Biochemist: Which surface of the target does this binder cover? The target is the DUF4145 domain-containing protein from *Aquamicrobium aerolatum*, and the binder is an 82-residue minibinder.
Target sequence: MPVGRTPGSPSRASAEPEVDAAAISQCIRCYKPSMIVFSTRPDHLDSIIECLDQTTPLKGGASLVTVLGMYPPQPEADDDPHWPAEIRRQFRDAQTMLMSNMSPSIIIGVCRTVLDVVMRKLGASEGTLHQRINLLQARAVITTPIADWAHKLRLDGNEAVHEGTGERDNAAEFVEFLRTLMDVTFSLPAKIAKQQGRST
Starting binder: MVILIPLSPNESKEFLEFLKEMLKYLGITDVEYRVIDEDDEFEEDEDYYYYEYDDGESDYVYTIYSKKEGNRLIIIAVRRKR

Predicted starting complex, target first:
């Protein structure tokens, strides 16, 4: 059924100032609640209300609203030019797939690929991923907690690729782990070097 | 501000807890929520917005009427059988 306004409300149908609105709903697919705060022209509001009850995208939707906020806050895909170039796209894709509620097994598989590249960039390019993580730990390039998480991802990533298993909570944890790992091993050292006047 | 909340008697505890936090954030301090039958009347005026809502949990479909009066939010859920 289409949505509408009660009679006598259309004084906002002219070219008047935008109206602020908050829509609070629950996703019909994942059941997670959300709120979107936005502004729009009053004469667009009925069309926007109609789309809030459906999964169908609003035609011209981005031009009809100005999003003022989303709750819980929508994470943007992180990216940093100091991260290894060959996996920046893949890591953005893993984050986007997580935000789009895509298969956890695929996300975890991509995360393992990212981990493999990070271990090579940190100086361990020979041998199995298992051996390379242990080498970097023994050299104190990565901490014991980081090595433990890397081994967890190595094992779960191998299982996800071959057996199609994985859970969204695990995928989210591995994405966060990789973000932290790349921040500590690439982003933070570059920031420190810049502050100390060392250019690269 | 126009506040749009599809709300039936059958909503989950998780949704209701989220809703409470969001209404607090929006400055809503008083909420009137009533469920009435299709044949019942309420004092409808021009400030209500309404839309159809099926929560998928019961034999009912709802028309949700809402309006904001200052810090007070009024929600009338008019139910009818499918």
């Amino acid at each position: 059924m289409p949505v509408g306004r009660t009679p006598g409300s259309p004084s906002r149908a002219s070219a008047e100032p935008e109206v602020d609105a908050a829509a609070i709903s629950q996703c019909i697919r994942c059941y997670k609640p959300s709120m979107i705060v936005f502004s729009t022209r009053p004469d667009h509001l009925d069309s926007i209300i109609e789309c809030l009850d459906q999964t169908t995208p609003l035609k011209g939707g981005a031009s009809l609203v100005t999003v003022l906020g989303m709750y819980p806050p929508q994470p943007e895909a992180d990216d940093d030019p100091h991260w290894p170039a060959e996996i920046r796209r893949q890591f953005r894709d893993a984050q986007t797939m997580l935000m789009s509620n895509m298969s956890p097994s695929i996300i975890i598989g991509v995360c393992r690929t990212v981990l493999d590249v990070v271990m090579r960039k940190l100086g361990a390019s020979e041998g199995t991923l298992h051996q390379r993580i242990n080498l970097l730990q023994a050299r104190a390039v990565i901490t014991t907690p980081i090595a433990d998480w890397a081994h967890k991802l190595r094992l779960d990533g191998n299982e996800a690729v071959h057996e199609g298993t994985g859970e969204r909570d695990n995928a989210a944890e591995f994405v966060e782990f990789l973000r932290t790992l790349m921040d500590v091993t690439f982003s933070l050292p570059a920031k420190i070097a810049k502050q100390q006047g060392r250019s690269t | 501000m126009v506040i749009l909340i599809p709300l039936s008697p059958n909503e989950s505890k998780e949704f209701l807890e989220f809703l409470k936090e969001m209404l607090k954030y929006l400055g809503i301090t008083d909420v009137e929520y009533r469920v009435i039958d299709e044949d019942d009347e309420f004092e409808e005026d021009e400030d209500y917005y309404y839309y159809e809502y099926d929560d998928g949990e019961s034999d009912y479909v709802y028309t949700i009427y809402s309006k904001k009066e200052g810090n007070r939010l009024i929600i009338i859920a008019v139910r009818r059988k499918r």

Structural biologist: Mostly a greasy one. A target strand, Asp20 to Gln26, lies beside the binder's first strand, and the two pair through backbone hydrogen bonds. Around it, target Leu45, Ile49 and Leu52 form one apolar patch, while Ile24, Pro33, Met35 and Tyr71 form another under the binder's first helix. Keep in mind that the structures and the binding changes alike are a computational model's predictions, not observations. The starting design is our first template, and a variant replaces it only if predicted to bind better.

Biochemist: First step: Met1 to Lys in the N-terminal loop, with Glu46 to Ile in a distant loop. Is this variant predicted to bind the target weaker than the template, or stronger?

Structural biologist: Weaker, most likely, so the template stays. Met1 rests on target Asp20 and Ala21, and Glu46 on target Gly8. Neither replacement has a reliably predicted position. Lysine's charge may sit poorly against Ala21, though Asp20 could have welcomed it, so the contacts leave the drop largely unexplained.

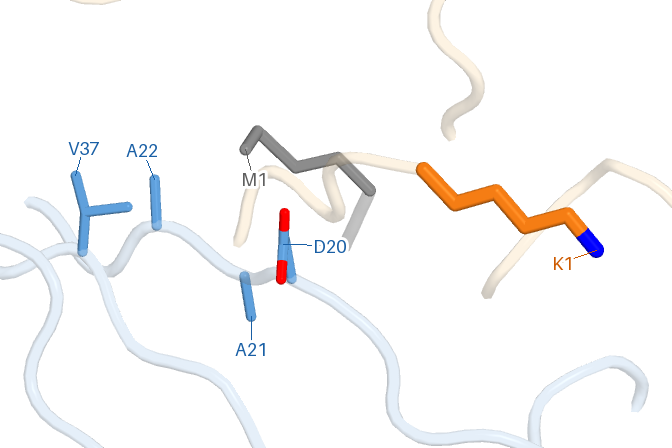
Met1 to Lys, with the old side chain gray, the new one orange, and the target's Asp20, Ala21, Ala22 and Val37 blue. Throughout, dashed lines are the polar contacts of just the one model drawn; some don't hold up in repeat predictions, and the text doesn't count them.

Biochemist: Next, Leu4 to Phe in the first strand and Leu7 to Pro in the loop after it. Does the double mutant weaken or strengthen the binder's association with the target?

Structural biologist: It strengthens it, by prediction, and becomes the new template. Phe4 keeps Leu4's backbone hydrogen bonds with target Ala22 and Ile24, and still covers Ala23, Ile49 and Leu52. Its larger aromatic side chain probably suits that apolar patch. Residue 7 has no steady target contact before or after, but neighboring Ser8 and Pro9 now reach target Gln26, and Pro9 also meets Tyr31. The mutations came together, so the credit is shared.

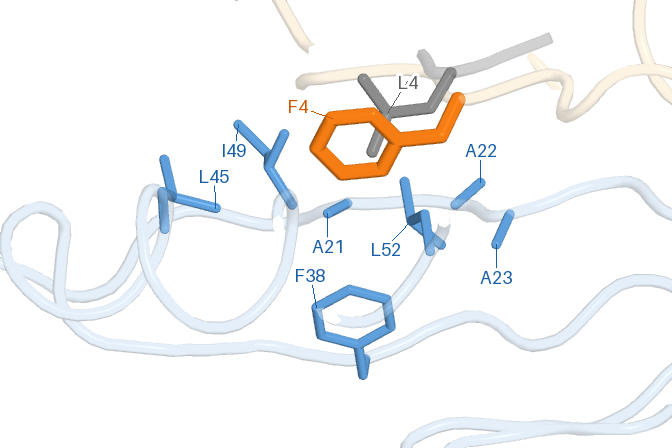
Leu4 to Phe, near the target's Ala21, Ala22, Ala23, Phe38, Leu45, Ile49 and Leu52.

Biochemist: Now Phe18 to Ile in the first helix, plus Glu52 to Val in the third strand. Relative to the template, is this a tighter or a looser binder?

Structural biologist: Much looser, the model predicts, and the template is kept. Phe18 spans target Ile24, Pro33, Ser34, Met35, Tyr71 and Pro72, whereas Glu52 has no steady partner. The variant's interface isn't predicted reliably, so its contacts can't show which mutation does the damage.

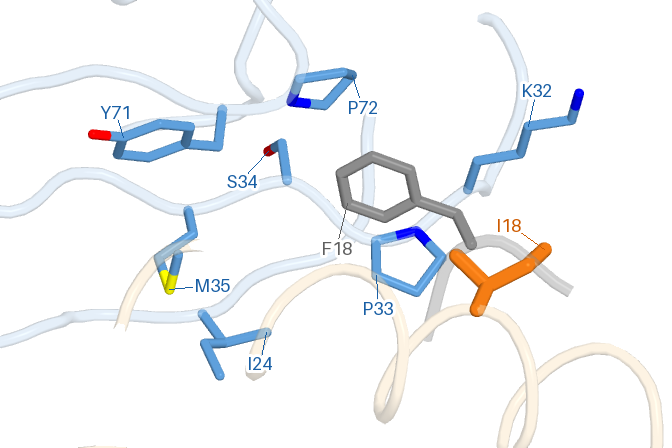
Phe18 to Ile, near the target's Ile24, Lys32, Pro33, Ser34, Met35, Tyr71 and Pro72.

Biochemist: Val2 to Ile in the first strand, with Asp30 to Glu in the second. Is the target expected to be bound less tightly?

Structural biologist: No, about equally tightly, by prediction, so the template doesn't change. Residue 2 keeps its backbone hydrogen bonds with target Asp20 and Ala22, and residue 30 has no steady contact either way. Ser12 loses a hydrogen bond to target Gln26, and Tyr25 its contact with Met35. Valine and isoleucine are similar in character, which may be why little changes.

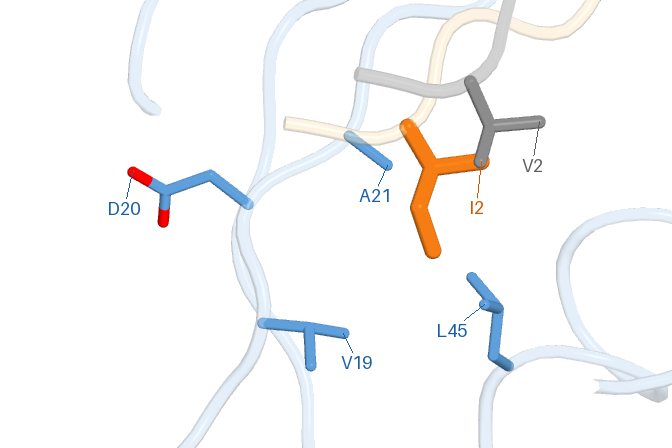
Val2 to Ile, near the target's Val19, Asp20, Ala21 and Leu45.

Biochemist: Quick sanity check on Pro6 to Leu, in the loop after the first strand, with Met22 to Glu in the first helix: gain, loss, or wash?

Structural biologist: A large predicted loss; the template holds. Pro6 sits on target Ser25, and Met22 on target Ile24, Met35 and Tyr71. Glutamate would put a negative charge among those largely apolar neighbors, a likely penalty. Still, the variant has no dependable predicted pose, and leucine's share is unknown.

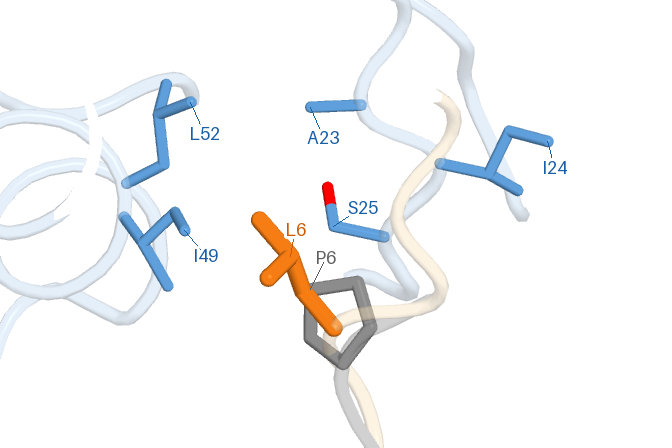
Pro6 to Leu, near the target's Ala23, Ile24, Ser25, Ile49 and Leu52.

Biochemist: Four mutations at once: Val2 to Ile again, Ser8 to Asn in the loop, Tyr50 to Phe in the third strand and Ala77 to Val in the fifth. Is this one predicted to bind weaker than the template, or stronger?

Structural biologist: Stronger, most likely, and all four carry forward. Ile2 preserves the backbone pairing with target Asp20 and Ala22. Asn8 gives up Ser8's contact with target Gln26, while residues 50 and 77 have no steady contact before or after. Nearby, Pro6 gains target Ile24 and Asn10 gains Tyr31, but Pro9 leaves Gln26 and Tyr31, and Asn10 loses a hydrogen bond to Gln26. That mixed picture doesn't explain the improvement.

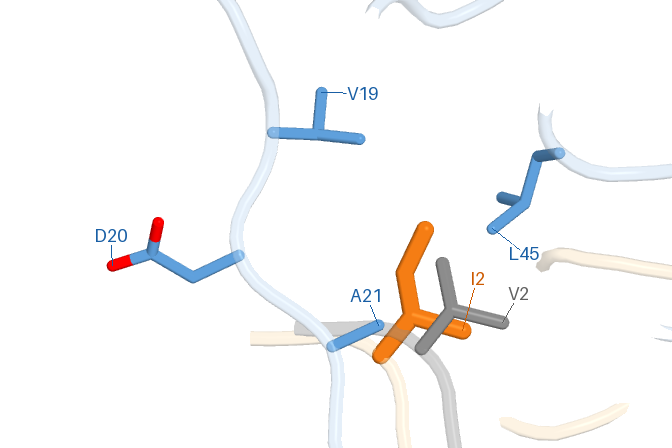
Val2 to Ile, near the target's Val19, Asp20, Ala21 and Leu45.

Biochemist: Another four: Asn10 to Ala in the loop, Glu14 to Phe and Tyr25 to Leu in the first helix, and Tyr49 to Trp in the third strand. Does the variant weaken or strengthen the association?

Structural biologist: It weakens it, by prediction, so the template stays put. Ala10 keeps the backbone hydrogen bond to target Gln26 and the contact with Tyr31, and Phe14 stays on Pro33. Leu25 still touches target Tyr71 but loses Tyr25's hydrogen bond to it. Trp49 trades Leu45 and a hydrogen bond to Asp46 for Val3 and Ile49. Losing polar tyrosine groups may contribute, though four mutations together can't be untangled.

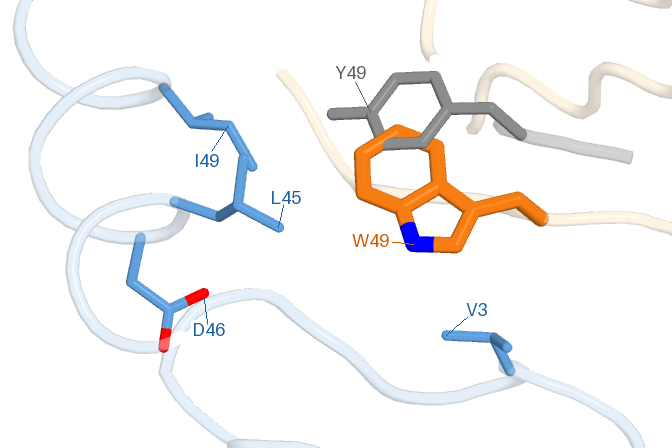
Tyr49 to Trp, near the target's Val3, Leu45, Asp46 and Ile49.

Biochemist: Ile2 to Met and Ile3 to Trp, side by side in the first strand. A tighter or a looser binder than the template?

Structural biologist: Much looser, according to the model, and the template survives. Met2 keeps the backbone hydrogen bonds with target Asp20 and Ala22 and touches Thr6 and Leu45. Trp3 lies on Ala22, which Ile3 only grazes. Yet the whole pose shifts: Glu14 leaves target Pro33, and Phe18 leaves Ser34 and Met35. Tryptophan's bulk may be what the strand can't absorb, but methionine changed too.

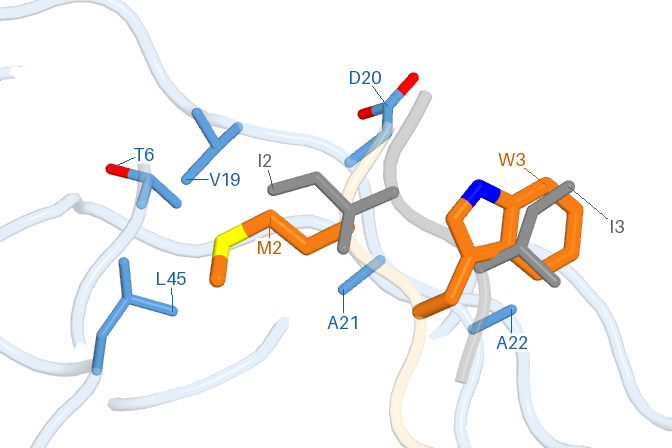
Ile2 to Met and Ile3 to Trp, near the target's Thr6, Val19, Asp20, Ala21, Ala22 and Leu45.

Biochemist: Met1 to Phe in the N-terminal loop, with Tyr49 to Val in the third strand. Is the target expected to be bound less tightly?

Structural biologist: Yes, less tightly, by prediction; the template remains. Phe1 holds Met1's contacts with target Asp20 and Ala21 and adds Ala22. Val49 gives up Leu45 and the hydrogen bond to Asp46, leaving only a slight touch on target Pro7. The pose moves, and Asn10 loses both its backbone hydrogen bond to Gln26 and its contact with Tyr31. Valine's smaller, nonpolar side chain probably can't replace tyrosine's contacts.

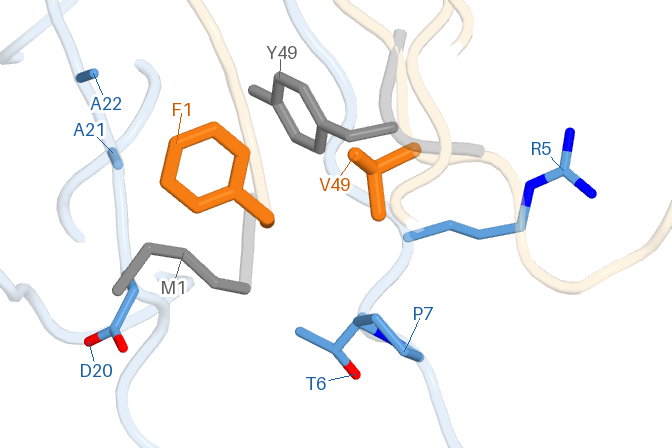
Met1 to Phe and Tyr49 to Val, with the old binder laid onto the new pose, near the target's Arg5, Thr6, Pro7, Asp20, Ala21 and Ala22.

Biochemist: Phe18 to Ile returns, this time with Asp40 to Glu in a loop. Gain, loss, or wash?

Structural biologist: A predicted gain, and this is the new template. Phe18 covers target Pro33, Ser34, Met35, Tyr71 and Pro72; Ile18 covers only Lys32 and Pro33. Residue 40 has no steady contact either way. The pose shifts, bringing Phe4 onto target Phe38 and Ile48 and Ile5 onto Ile24, at the cost of Tyr25's hydrogen bond to Tyr71. The smaller isoleucine may let the binder resettle. Its earlier failure came with Glu52 to Val on a different template, so the two results needn't conflict.

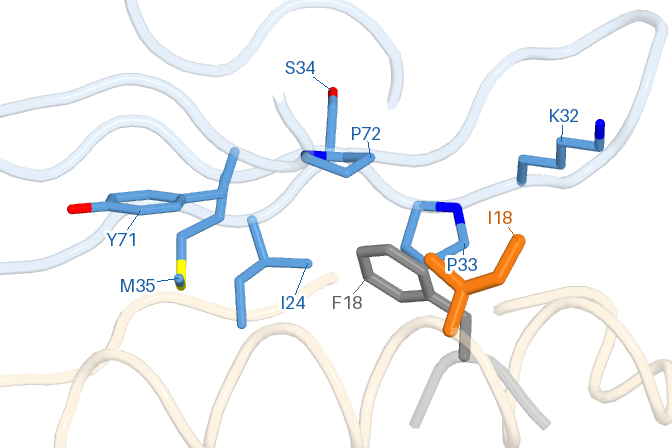
Phe18 to Ile, near the target's Ile24, Lys32, Pro33, Ser34, Met35, Tyr71 and Pro72.

Biochemist: Ile2 to Val in the first strand, Ile18 to Tyr in the first helix, Tyr49 to Ile in the third strand and Ile74 to Lys in the fifth. Is the predicted binding weaker than the template's, or stronger?

Structural biologist: Weaker, most likely, so nothing carries forward. Val2 keeps its backbone pairing but loses target Leu45, perhaps because it is smaller. Tyr18 holds Lys32 and Pro33, Ile49 drops Tyr49's contact with Thr6, and residue 74 touches nothing steadily. Phe4 also leaves target Phe38. No single mutation can be blamed.

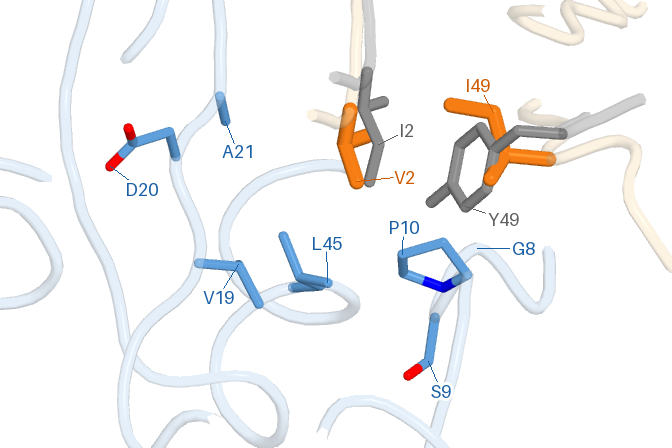
Ile2 to Val and Tyr49 to Ile, near the target's Gly8, Ser9, Pro10, Val19, Asp20, Ala21 and Leu45.

Biochemist: Phe4 to Asn in the first strand and Pro6 to Val in the following loop. Does this weaken or strengthen the association?

Structural biologist: It weakens it greatly, the model predicts, and the template stands. Phe4 fills a patch of target Ala23, Phe38, Ile48, Ile49 and Leu52; Pro6 lies on Ile24, Ser25 and Gln54. Polar asparagine is a likely poor match for that patch. The new pose is unreliable, though, and valine's part remains open.

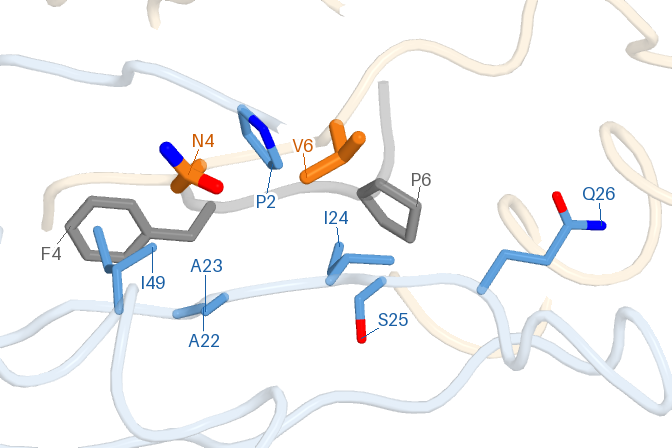
Phe4 to Asn and Pro6 to Val, near the target's Pro2, Ala22, Ala23, Ile24, Ser25, Gln26 and Ile49.

Biochemist: Leu19 to Arg and Leu26 to His, both in the first helix. Tighter or looser than the template?

Structural biologist: Much looser, by prediction, leaving the template as it is. Leu19 meets target Ile24, and Leu26 meets Met35 and Val37. Swapping greasy leucines for a charged and a polar side chain probably costs dearly against those apolar residues. With no trustworthy pose, the two can't be ranked.

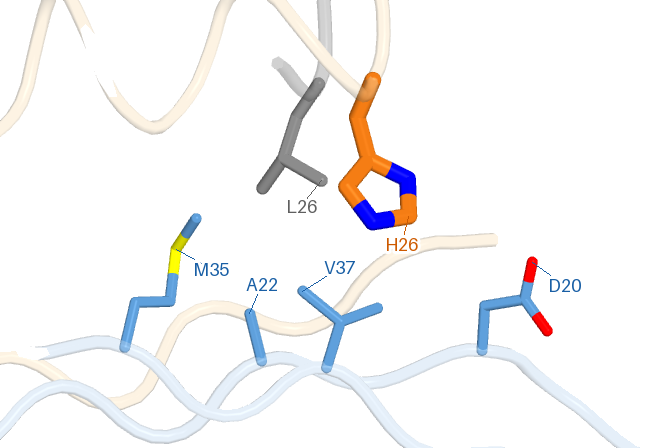
Leu26 to His, near the target's Asp20, Ala22, Met35 and Val37.

Biochemist: Ile5 to Leu, just after the first strand, with Glu52 to Val in the third. Is the target expected to be bound less tightly?

Structural biologist: Yes, less tightly, by prediction, and the template is retained. Leu5 only grazes target Ile24, where Ile5 sits firmly. Val52 gains Pro2, but Phe4 loses Ile48, Met22 loses Pro72 and Tyr51 loses Leu52. Leucine's different shape may fit less well, though Val52 could equally be involved.

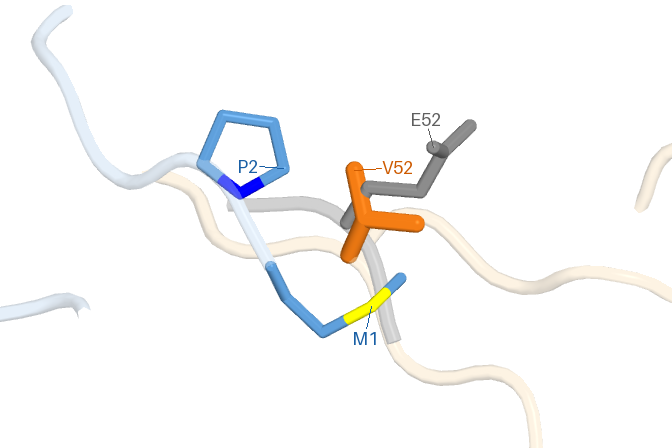
Glu52 to Val, with the old binder laid onto the new pose, near the target's Met1 and Pro2.

Biochemist: Asn8 to Met and Pro9 to Thr, neighbors in the loop. Gain, loss, or wash?

Structural biologist: A predicted loss; the template is unchanged. Asn8 and Pro9 only brush target Gln54 and Gln26, and their replacements touch nothing steadily. Phe15 gains Lys32 and Tyr49 gains Leu45, but Phe4 leaves Phe38 and Ile48, and Pro6 leaves Ile24. The loop may matter through how it positions its neighbors.

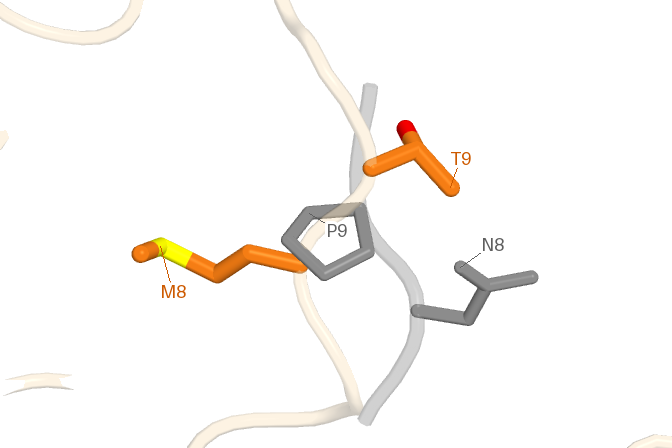
Asn8 to Met and Pro9 to Thr, with the old binder laid onto the new pose and no target residue close enough to be drawn.

Biochemist: So which design is best overall?

Structural biologist: The one that took Phe18 to Ile and Asp40 to Glu, on top of the earlier gains. It is predicted to bind far better than the start.
Best design: MIIFIPPNPNESKEFLEILKEMLKYLGITDVEYRVIDEDEEFEEDEDYYFYEYDDGESDYVYTIYSKKEGNRLIIIVVRRKR

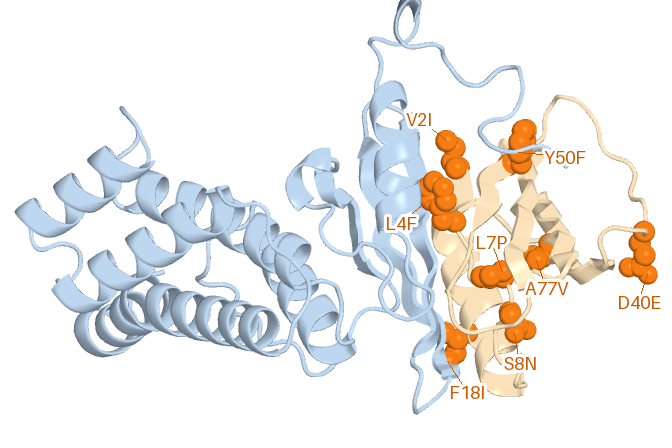
The whole final complex, target pale blue and binder pale orange, with the side chains that differ from the start as orange spheres.

Biochemist: What does this target want from a binder, then?

Structural biologist: The predictions favor a first strand that pairs with target Asp20, Ala22 and Ile24 while presenting hydrophobic side chains: isoleucine at 2 and a large aromatic at 4. Ile5 and Pro6 continue that contact, and every replacement tried there sits in a losing step. On the first helix, Leu19, Met22 and Leu26 should stay apolar; avoid charged or polar groups there. Position 18 accepts isoleucine in the best design, but its effect depends on context. Tyr49 is worth keeping, since Trp, Val and Ile all appear in variants predicted to be weaker, as do both replacements of Met1. Treat Trp3 and Val52 with caution. No mutation was tested alone, so these are leads about positions, not proven causes.